# Side-chain changes in a nanobody designed against an ANR family regulator

The target is an ANR family transcriptional regulator from Pasteurellaceae, possibly a single domain of it. The site is a mostly helical surface that includes a short loop, and the binder is a nanobody (VHH). All structures and binding outcomes here come from computation, and none from measurement.

Target sequence: MSFNLHRSKKMNTKQELGIFNRYKHYAEKAARIERAGNYPEAVKLWETAMLNANDKQKKQYEWAKARADFCRRMILKPFRGE

Starting binder sequence: QVQLQESGGGLVQAGGSLRLSCAASGRTDSILAMGWYRQAPGKEREFVATIMSSGVSNYADSVKGRFTISRDNAKNTVYLQMNSLKPEDTAVYYCAAVDKGKYPIFTSADGIDYWGQGTQVTVSS

Here is the predicted structure of the unmutated complex.
């Protein structure tokens, strides 16, 4: 993955340019899939969010990592019938 | 305490294909992600591809569509299938791994915890 240079040369243009937050995009999708109980797919989406966290999104990275770990545990130890 | 061993490098004509392998040994349960970086003479080591435990992967723009990273979790081995090779792909290719306890920037070599010794790939015209 390449973290290309920001299109914005200045911080004041982020709102006008509709800056795409790749972390948020994948993390929100991961959360929806997790709530639907599709833990294998949710792991993939949480890990995709991790790959897209930039150097200023450490807390977001740690959150996605924790959710991916949770989803892995759910795959191995589903509450139903276990 | 992770050791990485690359294989599969060599000389190939432009347009050809080559497959690199990287076997991890030691405390492989501590690995968050594995990947490939390359360094051409006179250049900095650059990101090529990374793969997470689930198979989720990402690629440098310069190799998208030509290279495929894959993983065999049972063997703790990562592969890089390189197709449509160009002379500009000539470099030493390094296997890399990131520890679970780290906050890496995957497109930067600075966040890498473990490196292999590298394997030479030479693409002739």
């Amino acid at each position: 993955m390449s973290f290309n240079l920001h299109r914005s040369k200045k911080m004041n243009t982020k709102q006008e340019l509709g800056i795409f937050n790749r972390y948020k995009h994948y993390a929100e999708k991961a959360a929806r899939i997790e709530r639907a109980g599709n833990y294998p797919e949710a792991v993939k989406l949480w890990e995709t969010a991790m790959l897209n966290a930039n150097d200023k999104q450490k807390k977001q990275y740690e959150w996605a990592k924790a959710r991916a770990d949770f989803c892995r545990r759910m795959i191995l130890k589903p509450f139903r019938g276990e | 305490q992770v050791q990485l061993q690359e294989s599969g490098g060599g000389l190939v004509q432009a347009g050809g294909s080559l497959r690199l392998s990287c076997a991890a040994s030691g405390r492989t349960d501590s690995i968050l992600a594995m990947g490939w970086y390359r360094q051409a003479p006179g250049k900095e080591r650059e990101f090529v591809a990374t793969i997470m435990s689930s198979g989720v992967s990402n690629y440098a723009d310069s190799v998208k569509g030509r290279f495929t990273i894959s993983r065999d979790n049972a063997k703790n081995t990562v592969y890089l299938q390189m197709n449509s090779l160009k002379p500009e792909d000539t470099a030493v290719y390094y296997c890399a791994a990131v520890d679970k306890g780290k906050y890496p920037i995957f497109t930067s070599a600075d966040g890498i915890d473990y490196w292999g010794q590298g394997t030479q790939v030479t693409v002739s015209s």

Numbering runs sequentially along each chain, not by an antibody scheme. In the binder's CDR2, S53 and S54 hydrogen-bond to target E47, with S53 also reaching target R72, while M52 rests on target E47, M50 and L51. In CDR3, Y103 hydrogen-bonds to the backbone of target N54, D55 and K58 and lies against D55, K58 and Y61. Each variant is made from, and compared with, the template, meaning the best design so far. All changes are in the binder.

## S53W, Y103P and D113T

The binder carrying S53W, Y103P and D113T is predicted to underperform the template in binding the target. The changes remove two hydrogen-bonding side chains, S53 and Y103, along with D113, which has no stable contact. The variant cannot be placed reliably on the target, and this comparison does not separate the three effects.

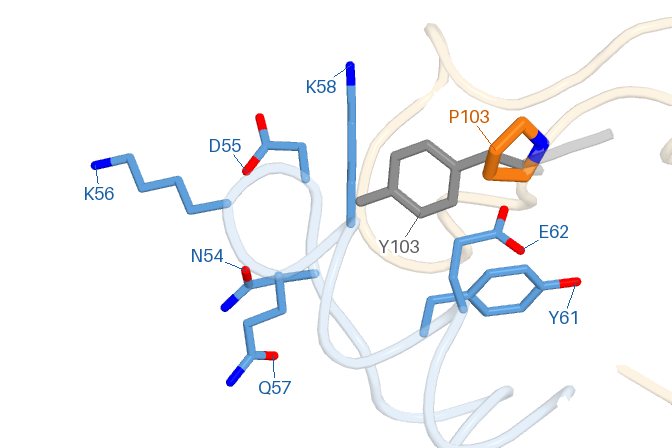
The Y103P change, with the old side chain in gray, the new one in orange, and target residues including N54, D55, K58 and Y61 in blue. Throughout, dashed lines are the polar contacts of just the one model drawn; the discussion ignores those that don't recur across predictions.

## Y103P

With Y103P alone, predicted binding is greatly diminished. Proline lacks the hydroxyl and aromatic ring with which tyrosine can engage the target's loop backbone and Y61. No dependable pose emerges, suggesting that this template relies on those contacts.

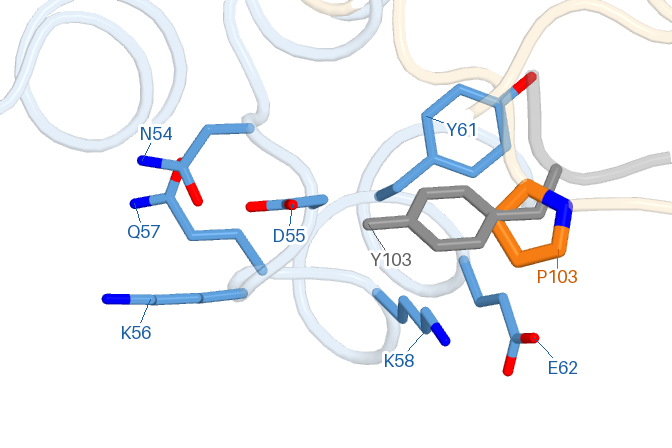
Y103P beside target N54, D55, K58 and Y61.

## T107D

For the T107D variant, modelled binding is weaker than that of the template. Binder T107, in CDR3, holds no lasting contact with the target, and the variant's placement is uncertain, so the contacts do not explain the cost of the added carboxylate.

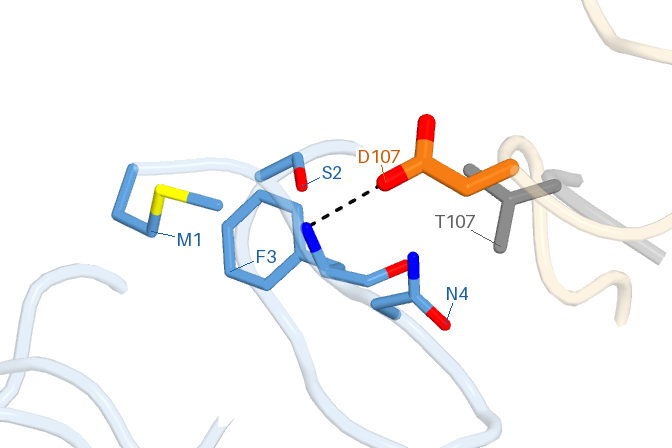
T107D with target M1, S2, F3 and N4.

## S54T, Y59L and P104N

Carrying S54T, Y59L and P104N, the binder roughly matches the template in predicted binding. T54 keeps a hydroxyl and a hydrogen bond to target E47 but loses the backbone bond. N104 only grazes target Y61, where proline packed, and binder position 59 stays unengaged.

The pose shifts, costing binder S53 and Y103 some hydrogen bonds. New contacts may compensate: binder T50 and N58 meet target L51, and binder D61 forms a salt bridge with target R22. The changes are not kept.

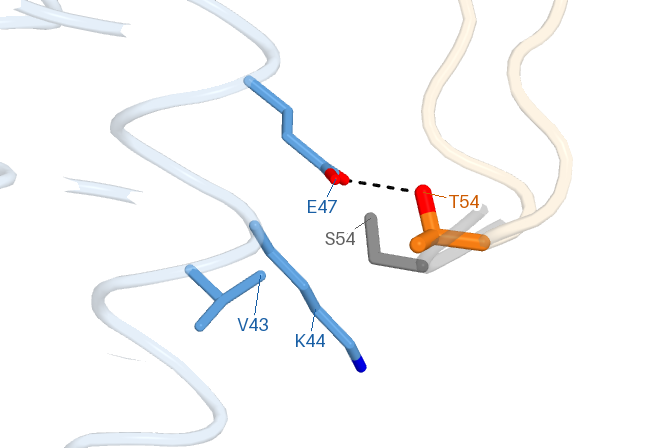
S54T near target V43, K44 and E47.

## M52Y, Y59W and Y103V

With M52Y, Y59W and Y103V, computed binding falls sharply. A rigid ring replaces the flexible methionine lying on target E47, M50 and L51, and valine cannot supply the side-chain hydrogen bonding of binder Y103. Either could matter more than losing the unengaged Y59, but there is no reliable pose to consult.

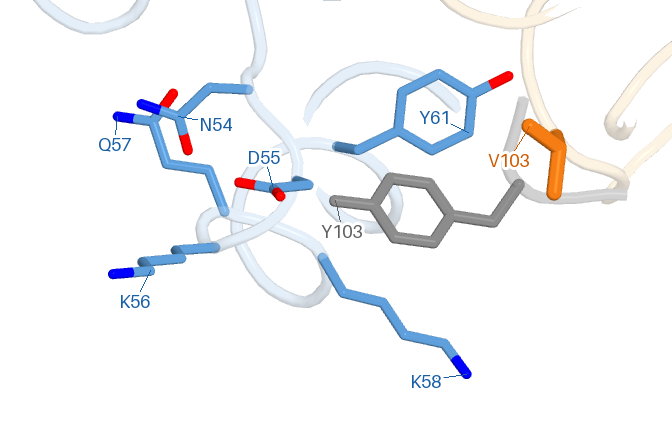
Y103V, with the variant laid onto the earlier design's pose, near target N54, D55, K58 and Y61.

## S53G

The S53G variant's expected binding is on par with the template's. Glycine gives up the serine's hydrogen bonds to target E47 and R72, which implies that they add little, perhaps because water serves these charged groups equally well. The template keeps serine.

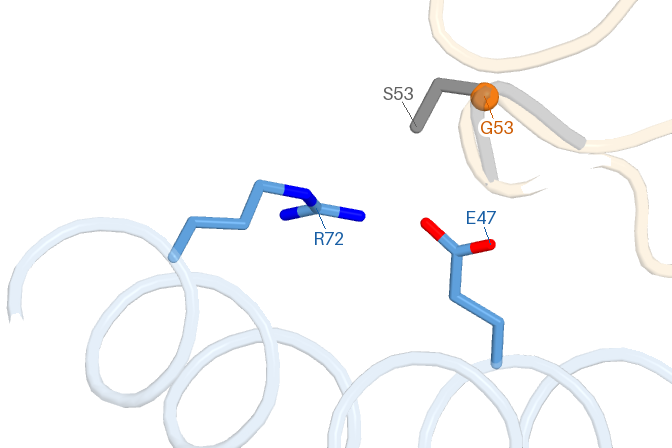
S53G with target E47 and R72.

## N58K

The binder with N58K is predicted to perform about as well as the template. Asparagine at this CDR2 position only brushes target L51, whereas lysine hydrogen-bonds to that residue's backbone. The bond brings no evident benefit, and the change is not carried forward.

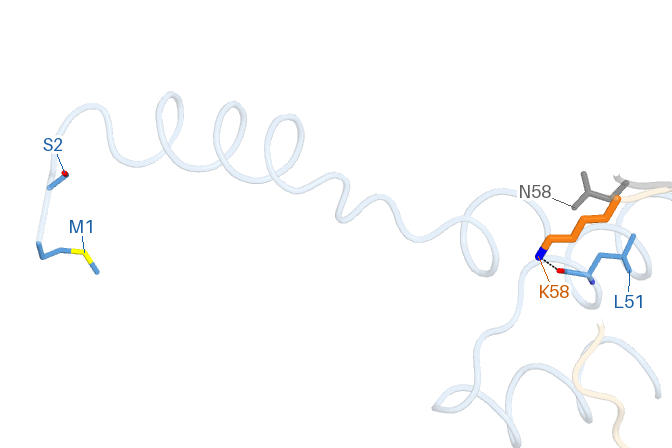
N58K with target M1, S2 and L51.

## S53F

With S53F, predicted binding is enhanced, and this variant becomes the template. Phenylalanine loses the hydrogen bonds to target E47 and R72 and finds no consistent partner, so its own contacts do not explain the gain.

The pose shifts, however. Binder N58 settles on target L51, and binder D61 pairs with target R22, although binder K64 brings a like charge near that arginine. Binder L32 leaves target M50, and binder S54 loses its backbone bond to target E47. The benefit may lie in this overall rearrangement.

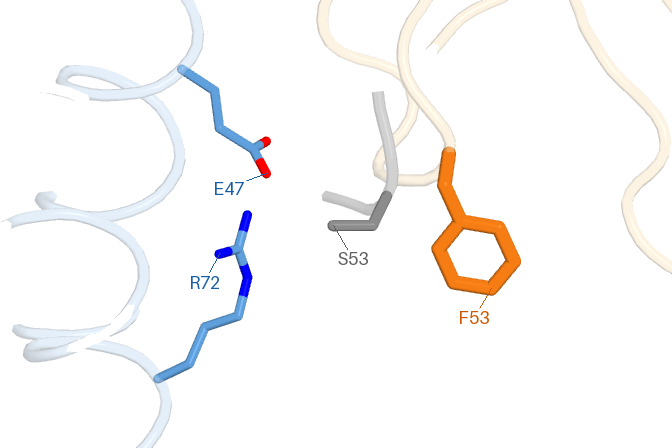
S53F with target E47 and R72.

## M52H, V56F and Y59D

For the variant with M52H, V56F and Y59D, modelled binding is far weaker than the template's. Within CDR2, a polar ring replaces M52 at target M50 and L51, a bulkier group replaces V56 at target K44, E47 and T48, and the unengaged position 59 gains a charge. Lost hydrophobic packing or crowding is plausible, but no trustworthy pose emerges and no change is isolated.

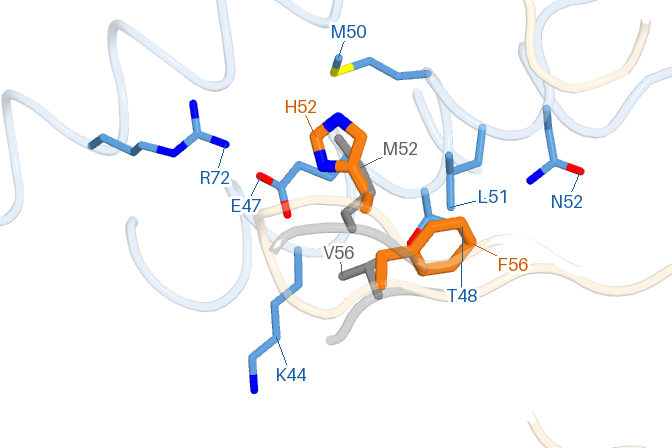
V56F and M52H, with the variant laid onto the earlier design's pose, near target K44, E47, T48, M50 and L51.

## V98P

The binder bearing V98P falls short of the template in computed binding. Neither residue at this CDR3 position engages the target steadily, so proline probably acts through loop shape. As the pose moves, binder S54 gains contacts with target K44 and E47, while the salt bridge from binder D61 to target R22 is lost.

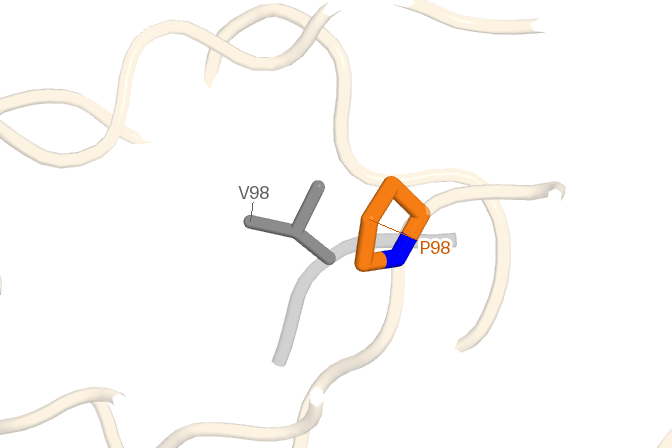
V98P, with no target residue close enough to be drawn.

## A33P

With A33P, predicted binding is essentially preserved. This CDR1 position has no stable contact before or after, yet the pose changes. Binder F53 now lies against target V43 and R72 and makes a backbone hydrogen bond to E47. Lost packing on target E47 and L51 and the broken salt bridge to target R22 may offset those gains. The template is unchanged.

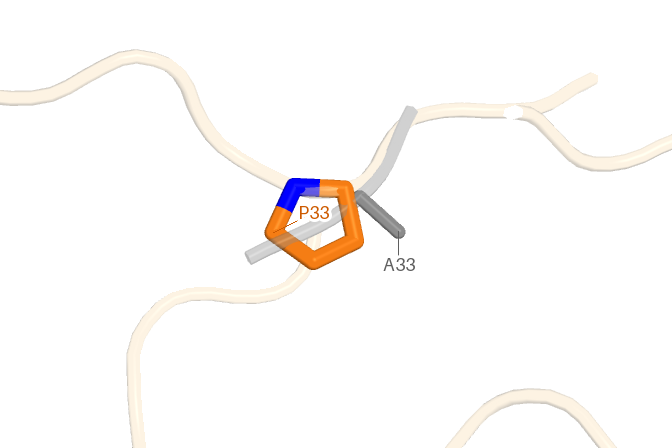
A33P, with the old binder laid onto the new pose and no target residue near enough to draw.

## Y103P on the S53F template

The Y103P variant of this template is expected to bind far more weakly. Here the tyrosine hydrogen-bonds to the backbone of target N54 and rests on K58 and Y61. Without it the binder again has no well-defined placement, so F53 evidently does not make the tyrosine dispensable.

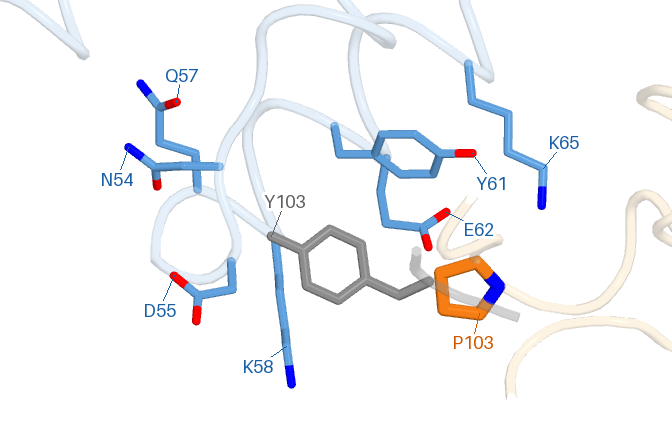
Y103P near target N54, K58, Y61 and K65.

## A33P, F53W and Y103P

The binder carrying A33P, F53W and Y103P is predicted to outperform the template by a wide margin, and it becomes the new template. In a shifted pose, W53 spreads across target V43, R72, I75 and L76 and makes a backbone hydrogen bond to E47. Its broad indole suits aliphatic side chains and the flat face of arginine. P103 gives up the bond to target N54 but fits against target A53, K58 and Y61, while P33 has no steady partner.

Binder S54 gains contacts with target K44 and E47, and binder D99 gains a backbone hydrogen bond to target K65. Binder V56 and N58 lose some packing.

No single change earns the credit. A33P alone is neutral, Y103P alone is harmful, and W53 with P103 fares poorly when accompanied by D113T instead of A33P. One inference is that P33 favors a pose in which tryptophan and proline can both fit.

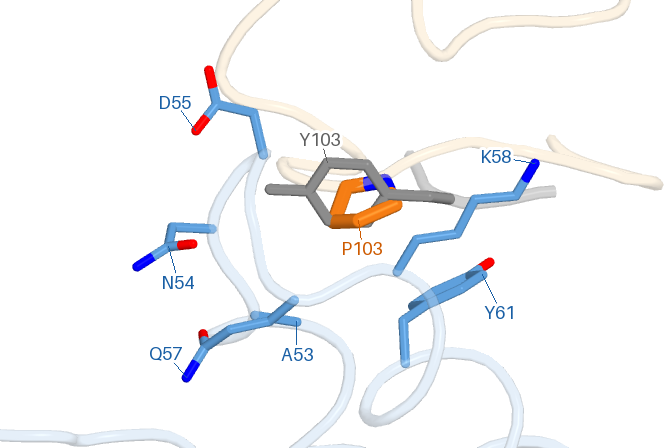
Y103P, with the old binder laid onto the new pose, beside target A53, N54, K58 and Y61.

## A109P

With A109P, modelled binding improves, and the change joins the template. Neither alanine nor proline at this CDR3 position makes a persistent target contact. Proline may stiffen the loop in a useful shape, but the contacts themselves offer no explanation.

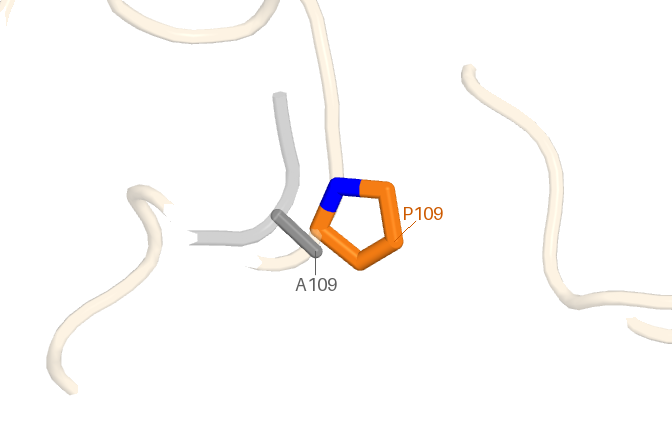
A109P, with no target residue within drawing range.

## W53G

For the W53G variant, predicted binding is far weaker than the template's. Glycine retains the backbone hydrogen bond to target E47 but loses the packing on V43, R72 and I75, which points to the indole as a major contributor. Glycine is tolerated in the starting design, presumably because the serine it replaces there has no such packing to lose.

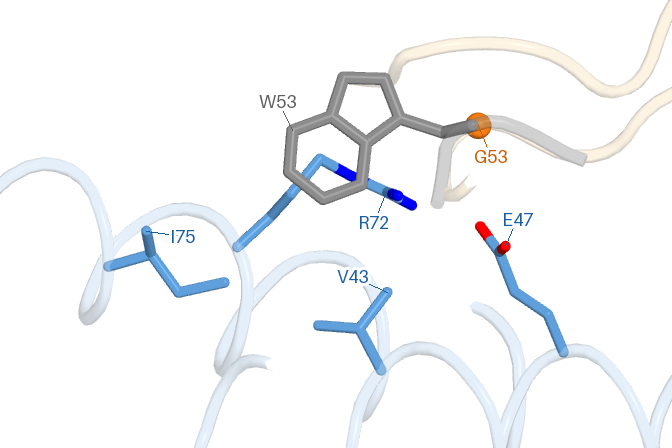
W53G with target V43, E47, R72 and I75.

## G101S

The binder with G101S trails the template badly in computed binding. Glycine in this part of CDR3 just skims target Y61 and E62, and serine only skims K65. The pose shifts, parting binder P104 from target N54 and binder I105 from target L51. The loop may need glycine's small size or its unusual backbone angles.

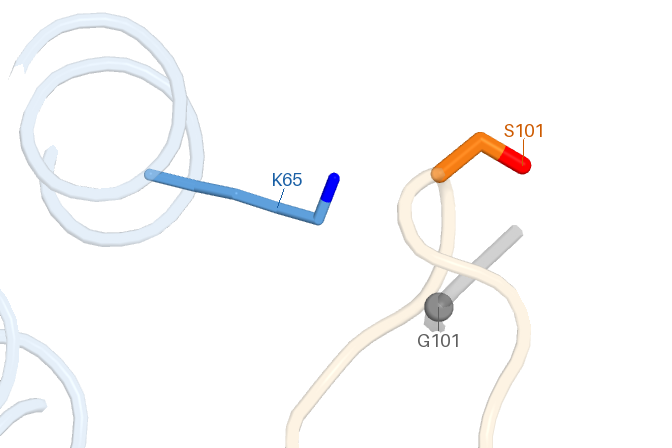
G101S near target K65, with the old binder laid onto the new pose.

## P104E

With P104E, expected binding is greatly reduced. Proline sits against target N54 and D55, whereas glutamate makes only glancing contact with target Y26 and T48 in an altered pose. Binder P103 also leaves target A53, and binder I105 leaves target Y61. Repulsion from target D55 or a looser loop could be responsible. The neutral result for the earlier variant containing P104N suggests that the cost depends on the replacement or its context.

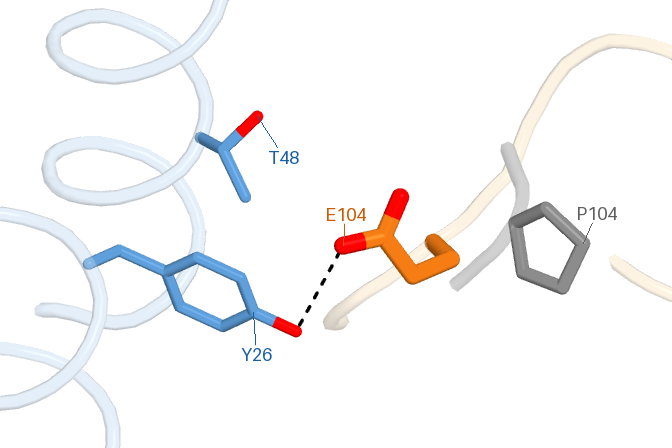
P104E near target Y26 and T48, with the old binder laid onto the new pose.

## The design with A33P, S53W, Y103P and A109P

The best design overall carries A33P, S53W, Y103P and A109P. It is predicted to bind far better than the starting binder, and its interface is modelled with confidence.

Final binder sequence: QVQLQESGGGLVQAGGSLRLSCAASGRTDSILPMGWYRQAPGKEREFVATIMWSGVSNYADSVKGRFTISRDNAKNTVYLQMNSLKPEDTAVYYCAAVDKGKPPIFTSPDGIDYWGQGTQVTVSS

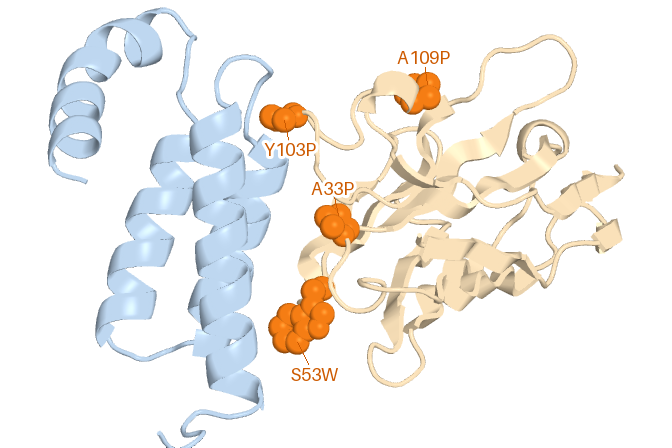
The whole final complex, with the target in pale blue, the binder in pale orange, and side chains that differ from the start as orange spheres.

## What the target wants from a binder

The predictions favor close packing in two regions. In CDR2 they favor tryptophan at binder position 53, covering target V43, R72 and I75. Around it, flexible M52 rests on target M50 and L51, the small hydroxyl-bearing S54 bonds to target E47, and compact V56 meets target K44. In CDR3 they favor the nonpolar run of P103, P104 and I105 against target L51, the A53 to D55 loop, K58 and Y61, supported by binder G101 and P109.

Proline at binder position 103 is favored only alongside both P33 and W53, and tyrosine is the safer choice in the other settings tried. In the final arrangement, the predictions argue against stripping the side chain from binder position 53, replacing G101 with serine, or putting glutamate at 104. On earlier templates they also disfavor T107D, V98P and the combinations that place a ring at binder position 52. Single hydrogen bonds gained at binder position 58 or lost from S53 matter little, so modelled binding appears to depend more on fitted surfaces and the loop shapes that present them.